Mutating a minibinder against a MarR family regulator

The binder covers a largely helical surface of a MarR family transcriptional regulator from Hyphomicrobiales. Helices from near both ends of the target chain present leucine, isoleucine, methionine and phenylalanine side chains, with charged residues along the edges.

Target sequence: MAKAAKPARKAQPHTVAIKDKDYFVLASFRRSLRNFLNFSEQAAQKRGLTPKQHQAILAIRGFAKEDGVAIGDLADHLHLKHHTTVELVDRLVRGKLVVRKTDRTDRRRVLLQLTPKANTALKTLSGIHMAEIRRNAPGMIKLLKQLS

Starting binder, 67 residues in four helices: SMEDALALVFADNPRLAQLAVDKYLDALERAGGSSEEDRDAALEVALIPAFMFLIPDEEFRRRRRSS

Here is the predicted structure of the unmutated complex.
Amino acid sequence: MAKAAKPARKAQPHTVAIKDKDYFVLASFRRSLRNFLNFSEQAAQKRGLTPKQHQAILAIRGFAKEDGVAIGDLADHLHLKHHTTVELVDRLVRGKLVVRKTDRTDRRRVLLQLTPKANTALKTLSGIHMAEIRRNAPGMIKLLKQLS
Amino acid sequence: SMEDALALVFADNPRLAQLAVDKYLDALERAGGSSEEDRDAALEVALIPAFMFLIPDEEFRRRRRSS
């Protein structure tokens, strides 16, 4: 197990000099990110989801443990306040995308699970996003190589 | 280094920068080599999760308000 091999790189070191040619490459990469975000918003909207709803179902699916995801953990993953997360979950429940379940071992604990409807929507959206990332990857890799 | 390049392009989101670097290095280790093909594949592997988690980024919300 190669644990301690990772360096403690916590900040952008000032030893990385930014050259004039680097600004074009950075701007180009940022444009690709913005284009992807616009694509992602449009894809979610076509399926009746806000970007925040898409974020939430992805997080529930991706961070679920055996019995689901607690509301507090979802709030942490989304960087949202608890109250905001409860409102979002309420909307997801009304849309039949999420169900609340009481934890079998702690009845005060509420766990979130995706419905089949949400899993189907997420599978479609994830496939669409993966295809778009793969389509743009060669150009983005070229930009990264110019910075290295 | 490529690690520095990934950190630079994701500088506004240190979590995504670290995720991309970690995925890149892990993919290289699993490949067992460092051919150009191995590096390109490792970069693609790193970009996928960085972009997937970009959707919940607070920058996405700010950018939507400013457009």
């Amino acid at each position: 197990m190669a644990k301690a091999a990772k360096p403690a790189r916590k900040a952008q070191p000032h030893t990385v000099a930014i050259k004039d040619k680097d600004y074009f490459v950075l701007a180009s990469f940022r444009r690709s990110l913005r284009n992807f975000l616009n694509f992602s918003e449009q894809a979610a909207q076509k399926r009746g989801l806000t970007p925040k709803q898409h974020q939430a179902i992805l997080a529930i699916r991706g961070f679920a443990k055996e019995d689901g995801v607690a509301i507090g953990d979802l709030a942490d993953h989304l960087h949202l306040k608890h109250h905001t997360t409860v409102e979002l979950v309420d909307r997801l429940v009304r849309g039949k995308l999420v169900v609340r379940k009481t934890d079998r071992t702690d009845r005060r604990r509420v766990l979130l699970q995706l419905t089949p409807k949400a899993n189907t929507a997420l599978k479609t959206l994830s496939g669409i996003h993966m295809a778009e990332i793969r389509r743009n990857a060669p150009g983005m890799i070229k930009l990264l190589k110019q910075l290295s | 280094s490529m690690e520095d390049a990934l950190a630079l392009v994701f500088a506004d989101n240190p979590r995504l920068a670290q995720l991309a670097v970690d995925k890149y290095l892990d993919a290289l280790e699993r490949a067992g080599g460092s051919s150009e093909e191995d590096r390109d594949a490792a970069l693609e592997v790193a970009l996928i999760p960085a972009f997937m988690f970009l959707i919940p980024d607070e920058e996405f919300r700010r950018r939507r308000r400013s457009s």

All structures and effects here are computed predictions, and real binding may differ.

At the start, binder helix 1 lies against target F29, L144 and L147, helix 3 runs past target I141, I133 and F36, and helix 4 reaches target L37 and E41. Each round mutates the best design so far, called the reference, and is judged against it.

Round 1 makes F51L/P56G, and the predicted effect is positive. In helix 3, the smaller leucine keeps the phenylalanine's contacts with target F36, I133 and M140 but gives up L33. In the following loop, proline had no steady contact, and glycine just grazes target Q55. The binder shifts, bringing its R15 against target H79 while its F53 leaves target F63. A smaller side chain and a more flexible loop may let it settle better, though their contributions cannot be separated. Both mutations enter the reference.

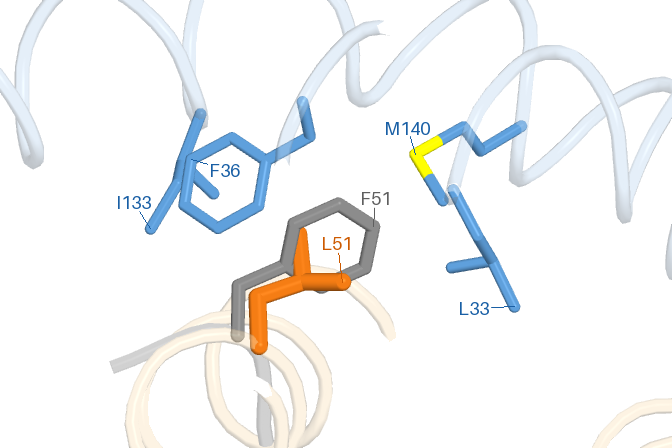
F51L beside target L33, F36, I133 and M140, with the old side chain in gray, the new one in orange and target residues in blue. Each close-up shows one of several predicted models, with close polar atoms joined by dashes; the text counts only contacts that most of the models share.

Round 2 tries E36F/I48L, with a negative predicted effect. Both sit in helix 3. Binder E36 formed a salt bridge with target K145, whereas phenylalanine finds no steady partner. Leucine at 48 keeps target M130 and adds I133. The lost charge pair is the likelier cause, although neither mutation is tested alone.

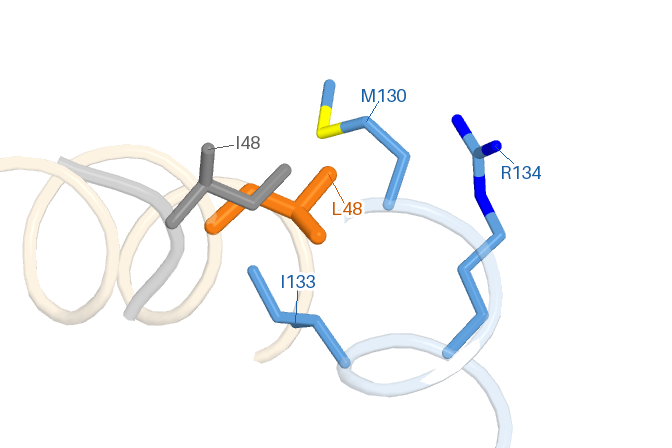
I48L with target M130, I133 and R134.

For M2W/L47M in round 3, the predicted effect is strongly negative. In the reference, M2 in helix 1 rests on target L144, K145 and S148, and L47 in helix 3 on target A137 and M140. The variant cannot be placed on the target with confidence, so its contacts are unknown. Tryptophan may be too bulky, but the methionine could also be responsible.

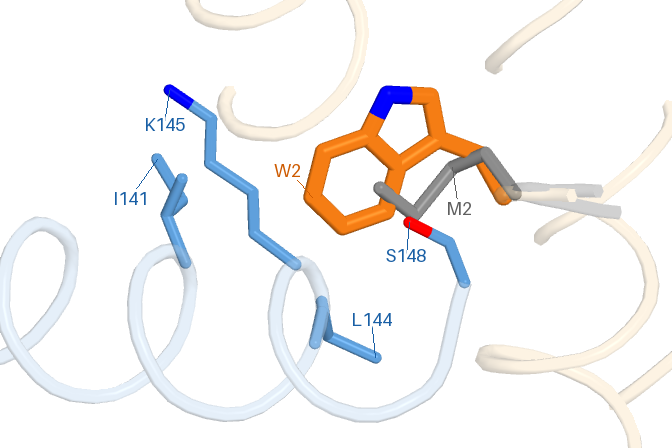
M2W, with the variant laid onto the earlier design's pose, near target I141, L144, K145 and S148.

Round 4 brings L43I/L51N to helix 3, and the predicted effect is again strongly negative. Isoleucine at 43 touches target I141 just as leucine did. Asparagine at 51 stays near target F36 and I133 but loses M140, and binder R15 loses a hydrogen bond to target H79. Placing a polar amide among nonpolar side chains is probably costly, though the branched isoleucine may contribute.

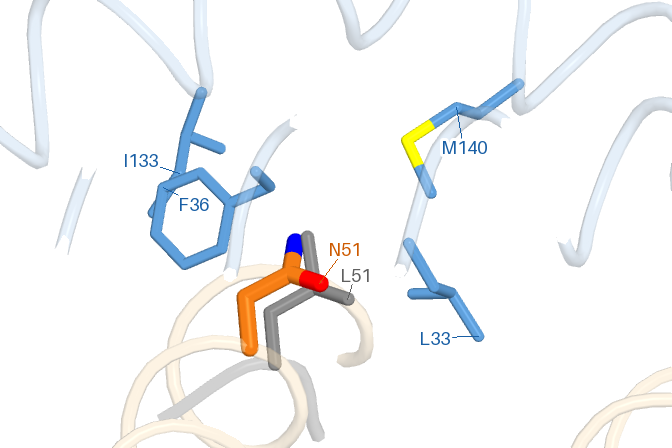
L51N among target L33, F36, I133 and M140.

L8M/L43F, in round 5, has a large negative predicted effect. Methionine in helix 1 keeps target L26 and adds L147, while phenylalanine in helix 3 keeps target I141 and adds L144. Binder R64 also gains a salt bridge with target E41. These gains do not explain the result, and they show that a design can touch more of the target and still fare worse.

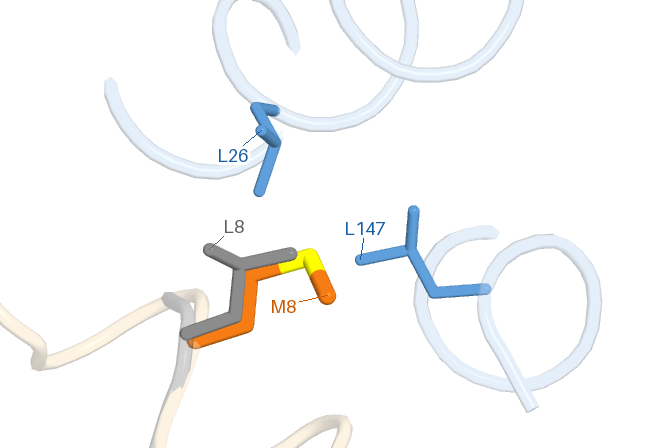
L8M next to target L26 and L147.

Round 6 tests D40L alone, and its predicted effect is strongly negative. The aspartate in helix 3 formed a salt bridge with target K145, while leucine only brushes that lysine and I141. A charge pair is thus traded for very little nonpolar contact. Together with round 2, this suggests that K145 is best met by acidic side chains.

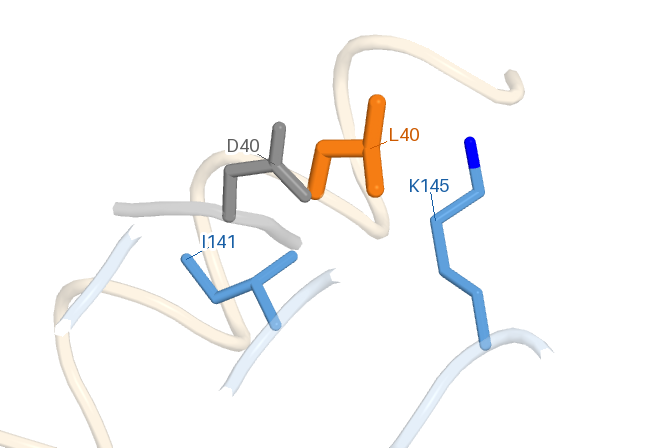
D40L facing target I141 and K145.

The predicted effect of F60D in round 7 is negative. The phenylalanine in helix 4 lay against target H79 and L80. Aspartate instead forms a salt bridge with target K52, and binder L51 loses touch with target M140. The new charge pair apparently does not make up for the ring's packing.

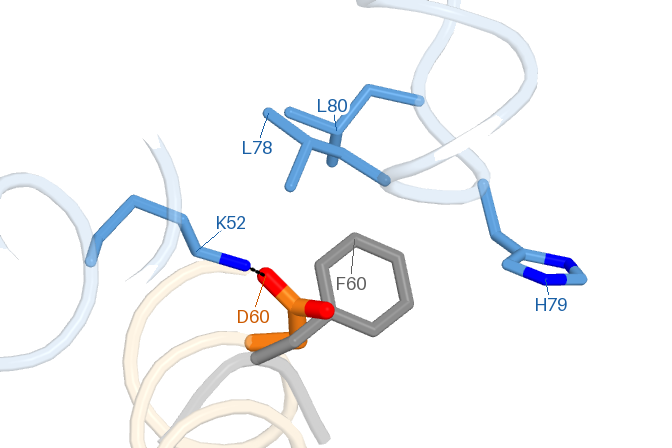
F60D near target K52, L78, H79 and L80.

Round 8 introduces R64L, for which the predicted effect is positive. In the reference, this helix 4 arginine had no steady contact. Leucine lies against target R30 and L33, with a backbone hydrogen bond to R34, and binder F60 now reaches L33 too. Leucine suits both L33 and the nonpolar stem of an arginine, and removing a positive charge near R30 and R34 may also help. R64L is carried forward.

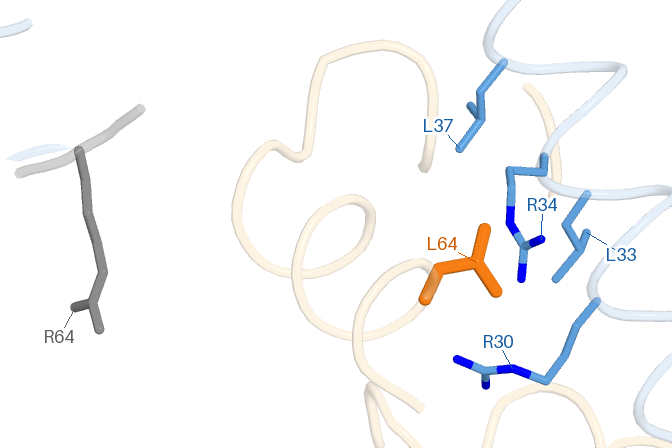
R64L, with the old binder laid onto the new pose, beside target R30, L33, R34 and L37.

With I48K in round 9, the predicted effect is strongly negative. Lysine still touches target M130, as isoleucine did, but the neighbouring binder L47 loses target A137 and M140. A positive charge probably fits poorly on this nonpolar patch close to target R134, and it seems to disturb the seating of helix 3.

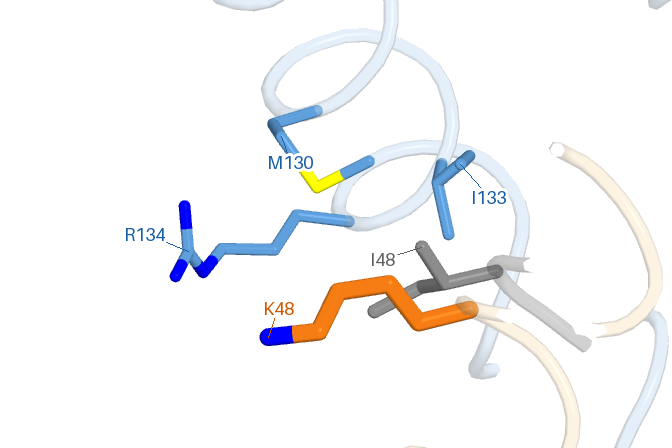
I48K alongside target M130, I133 and R134.

Round 10 makes I55Y at the end of helix 3, and the predicted effect is negative. Isoleucine sat against target F36, H54 and Q55. Tyrosine keeps the latter two, reaches target S40 and P51, and forms hydrogen bonds to H54 and the S40 backbone, but it leaves F36. That nonpolar contact may be worth more than the hydrogen bonds, which must compete with water.

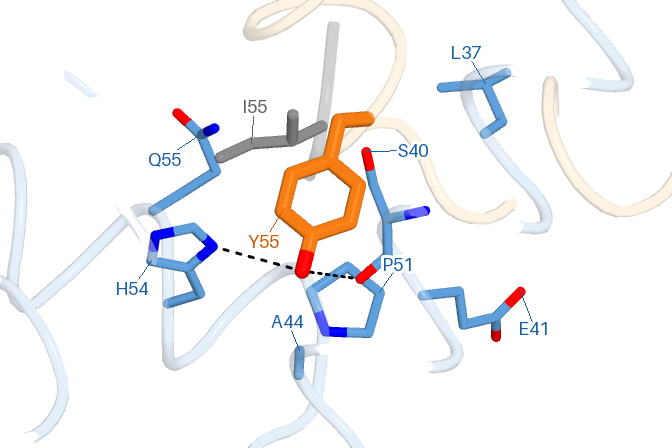
I55Y among target L37, S40, P51, H54 and Q55.

In round 11, D12Y/E44L has a strongly negative predicted effect. D12, in the loop after helix 1, formed a salt bridge with target R30, and E44 in helix 3 rested on target A137. The variant has no reliable predicted placement. Losing the bridge to R30 is a plausible cause, but two acidic side chains go at once, so the blame is uncertain.

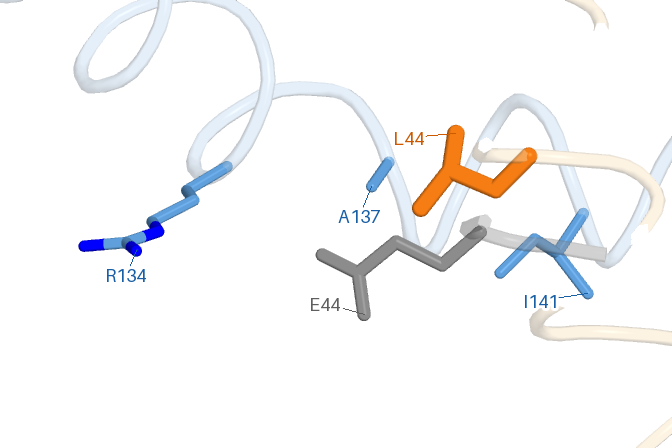
E44L near target R134, A137 and I141.

Round 12 combines A5I/G56D, and the predicted effect is strongly negative. In helix 1, isoleucine keeps alanine's contacts with target L147 and S148 and adds L144, which binder L6 now loses. In the loop, glycine made a backbone hydrogen bond to target K52, whereas aspartate merely skims target Q55. Crowding at position 5, a less accommodating loop, or both could account for the loss.

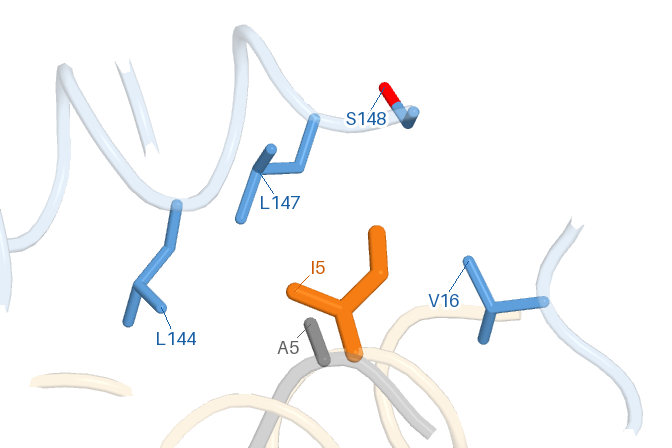
A5I with target V16, L144, L147 and S148.

For L6Y in round 13, the predicted effect is neutral. Tyrosine rests on target L144 as leucine did. Nearby in helix 1, binder A5 gains that same partner while binder M2 loses it. The position seems to have room for a ring without profiting from it, and the reference keeps leucine.

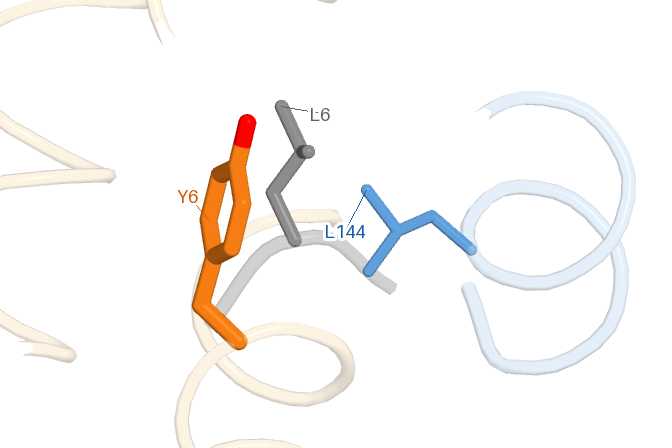
L6Y against target L144.

Round 14 places L25F in helix 2, with a negative predicted effect. Neither side chain makes steady contact with the target, so the interface offers no explanation. The larger ring might disturb the binder's own packing.

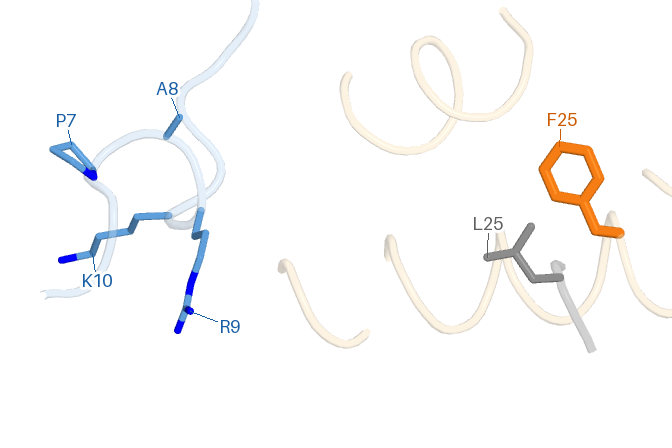
L25F with target P7, A8, R9 and K10.

E3Y/E58T, in round 15, has essentially no predicted effect. Position 3 in helix 1 has no steady target contact with either side chain. In helix 4, glutamate lay against target K52, and threonine does not. That contact appears dispensable, unless the two mutations offset each other. Neither is kept.

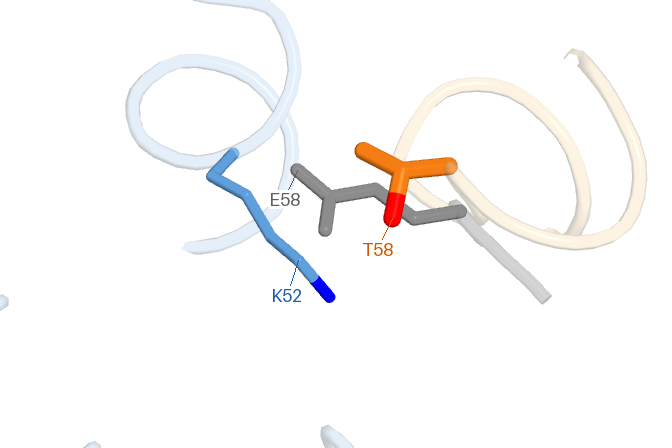
E58T near target K52.

Round 16 tries F10G/G56T, and the predicted effect is strongly negative. The phenylalanine in helix 1 covered target F29 and L33, which glycine cannot reach. Threonine in the loop loses the backbone hydrogen bond to target K52 and only lightly touches target Q55, L58 and H77. The binder shifts, and its E44 leaves target A137. Either mutation could do harm: one removes a nonpolar anchor and may weaken a helix, while the other restricts the loop.

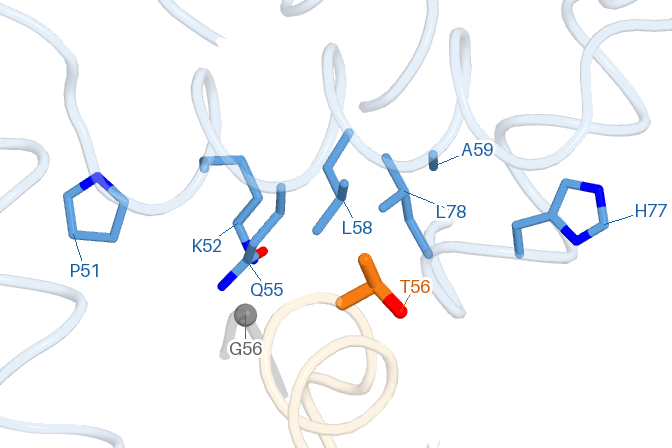
G56T near target P51, K52, Q55, L58 and H77.

The predicted effect of L16A in round 17 is positive. This helix 2 position has no steady target contact before or after, and the change seen at the interface is that binder F10 loses target L33. The contacts do not explain the gain, which might arise within the binder, since alanine is small and favors helices. L16A joins the reference.

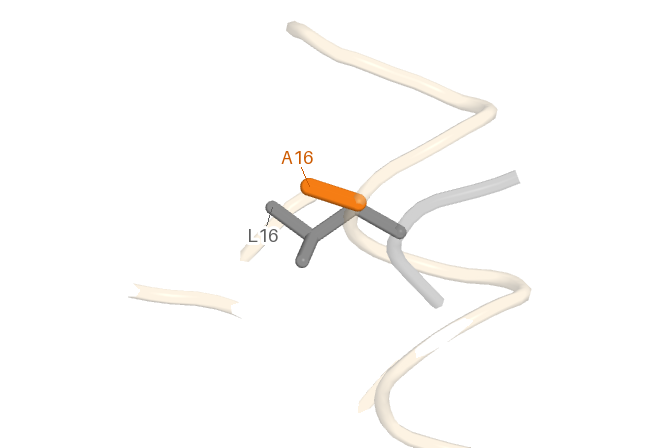
L16A, with no target residue close enough to be drawn.

Round 18 tests E44M, and the predicted effect is neutral. In the current reference, this helix 3 glutamate rests on target A137 and forms a salt bridge with R134. Methionine keeps A137 but loses the bridge, and binder L47 slips off A137. The charge here seems optional, which points tentatively to D12Y as the problem in round 11, although leucine at 44 is never tested alone. The reference keeps glutamate.

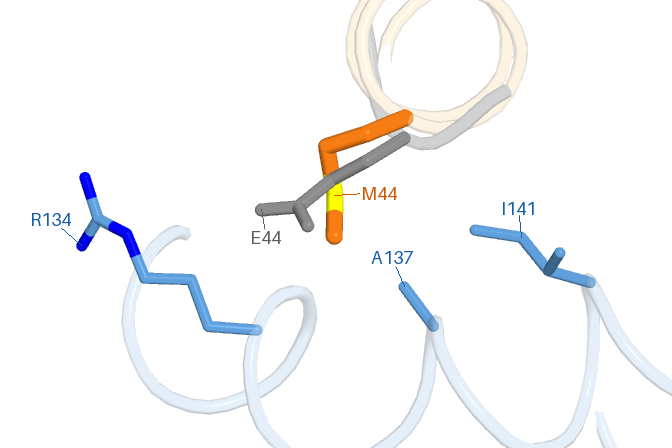
E44M beside target R134, A137 and I141.

The best design is the one from round 17, carrying L16A/F51L/P56G/R64L. It is predicted to be far better than the start, and its modelled interface is confident.

Final binder: SMEDALALVFADNPRAAQLAVDKYLDALERAGGSSEEDRDAALEVALIPALMFLIGDEEFRRRLRSS

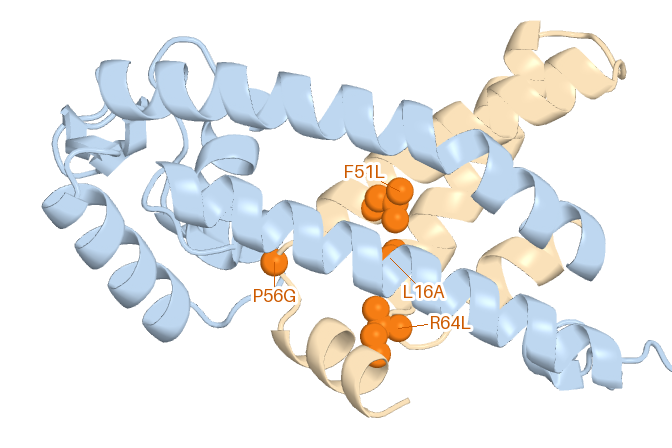
The final complex, with the target in pale blue, the binder in pale orange and the side chains that differ from the start as orange spheres.

On this target, the predictions favor a nonpolar core with acidic residues at particular edges. In helix 3, binder I48 meets target M130, L51 meets F36, I133 and M140, and I55 meets F36, H54 and Q55, all with medium-sized aliphatic side chains. Helix 4 does best with nonpolar F60 and L64 around target L33. Binder M2, A5 and F10 hold helix 1 against the target, while L43 and L47 extend the helix 3 contact, though the evidence for these comes from paired mutations.

At the edges, the predictions favor an acid at binder position 40 facing target K145, and probably also at 36 for the same lysine and at 12 for target R30. Glycine appears to suit the loop at 56, again on paired evidence, and alanine is preferred to leucine at 16, away from the target. They disfavor a charge in place of I48 or F60, larger rings at 25 and 55, and probably a polar side chain at 51. Extra contacts or hydrogen bonds are no assurance of better predicted binding, especially when they displace existing nonpolar packing.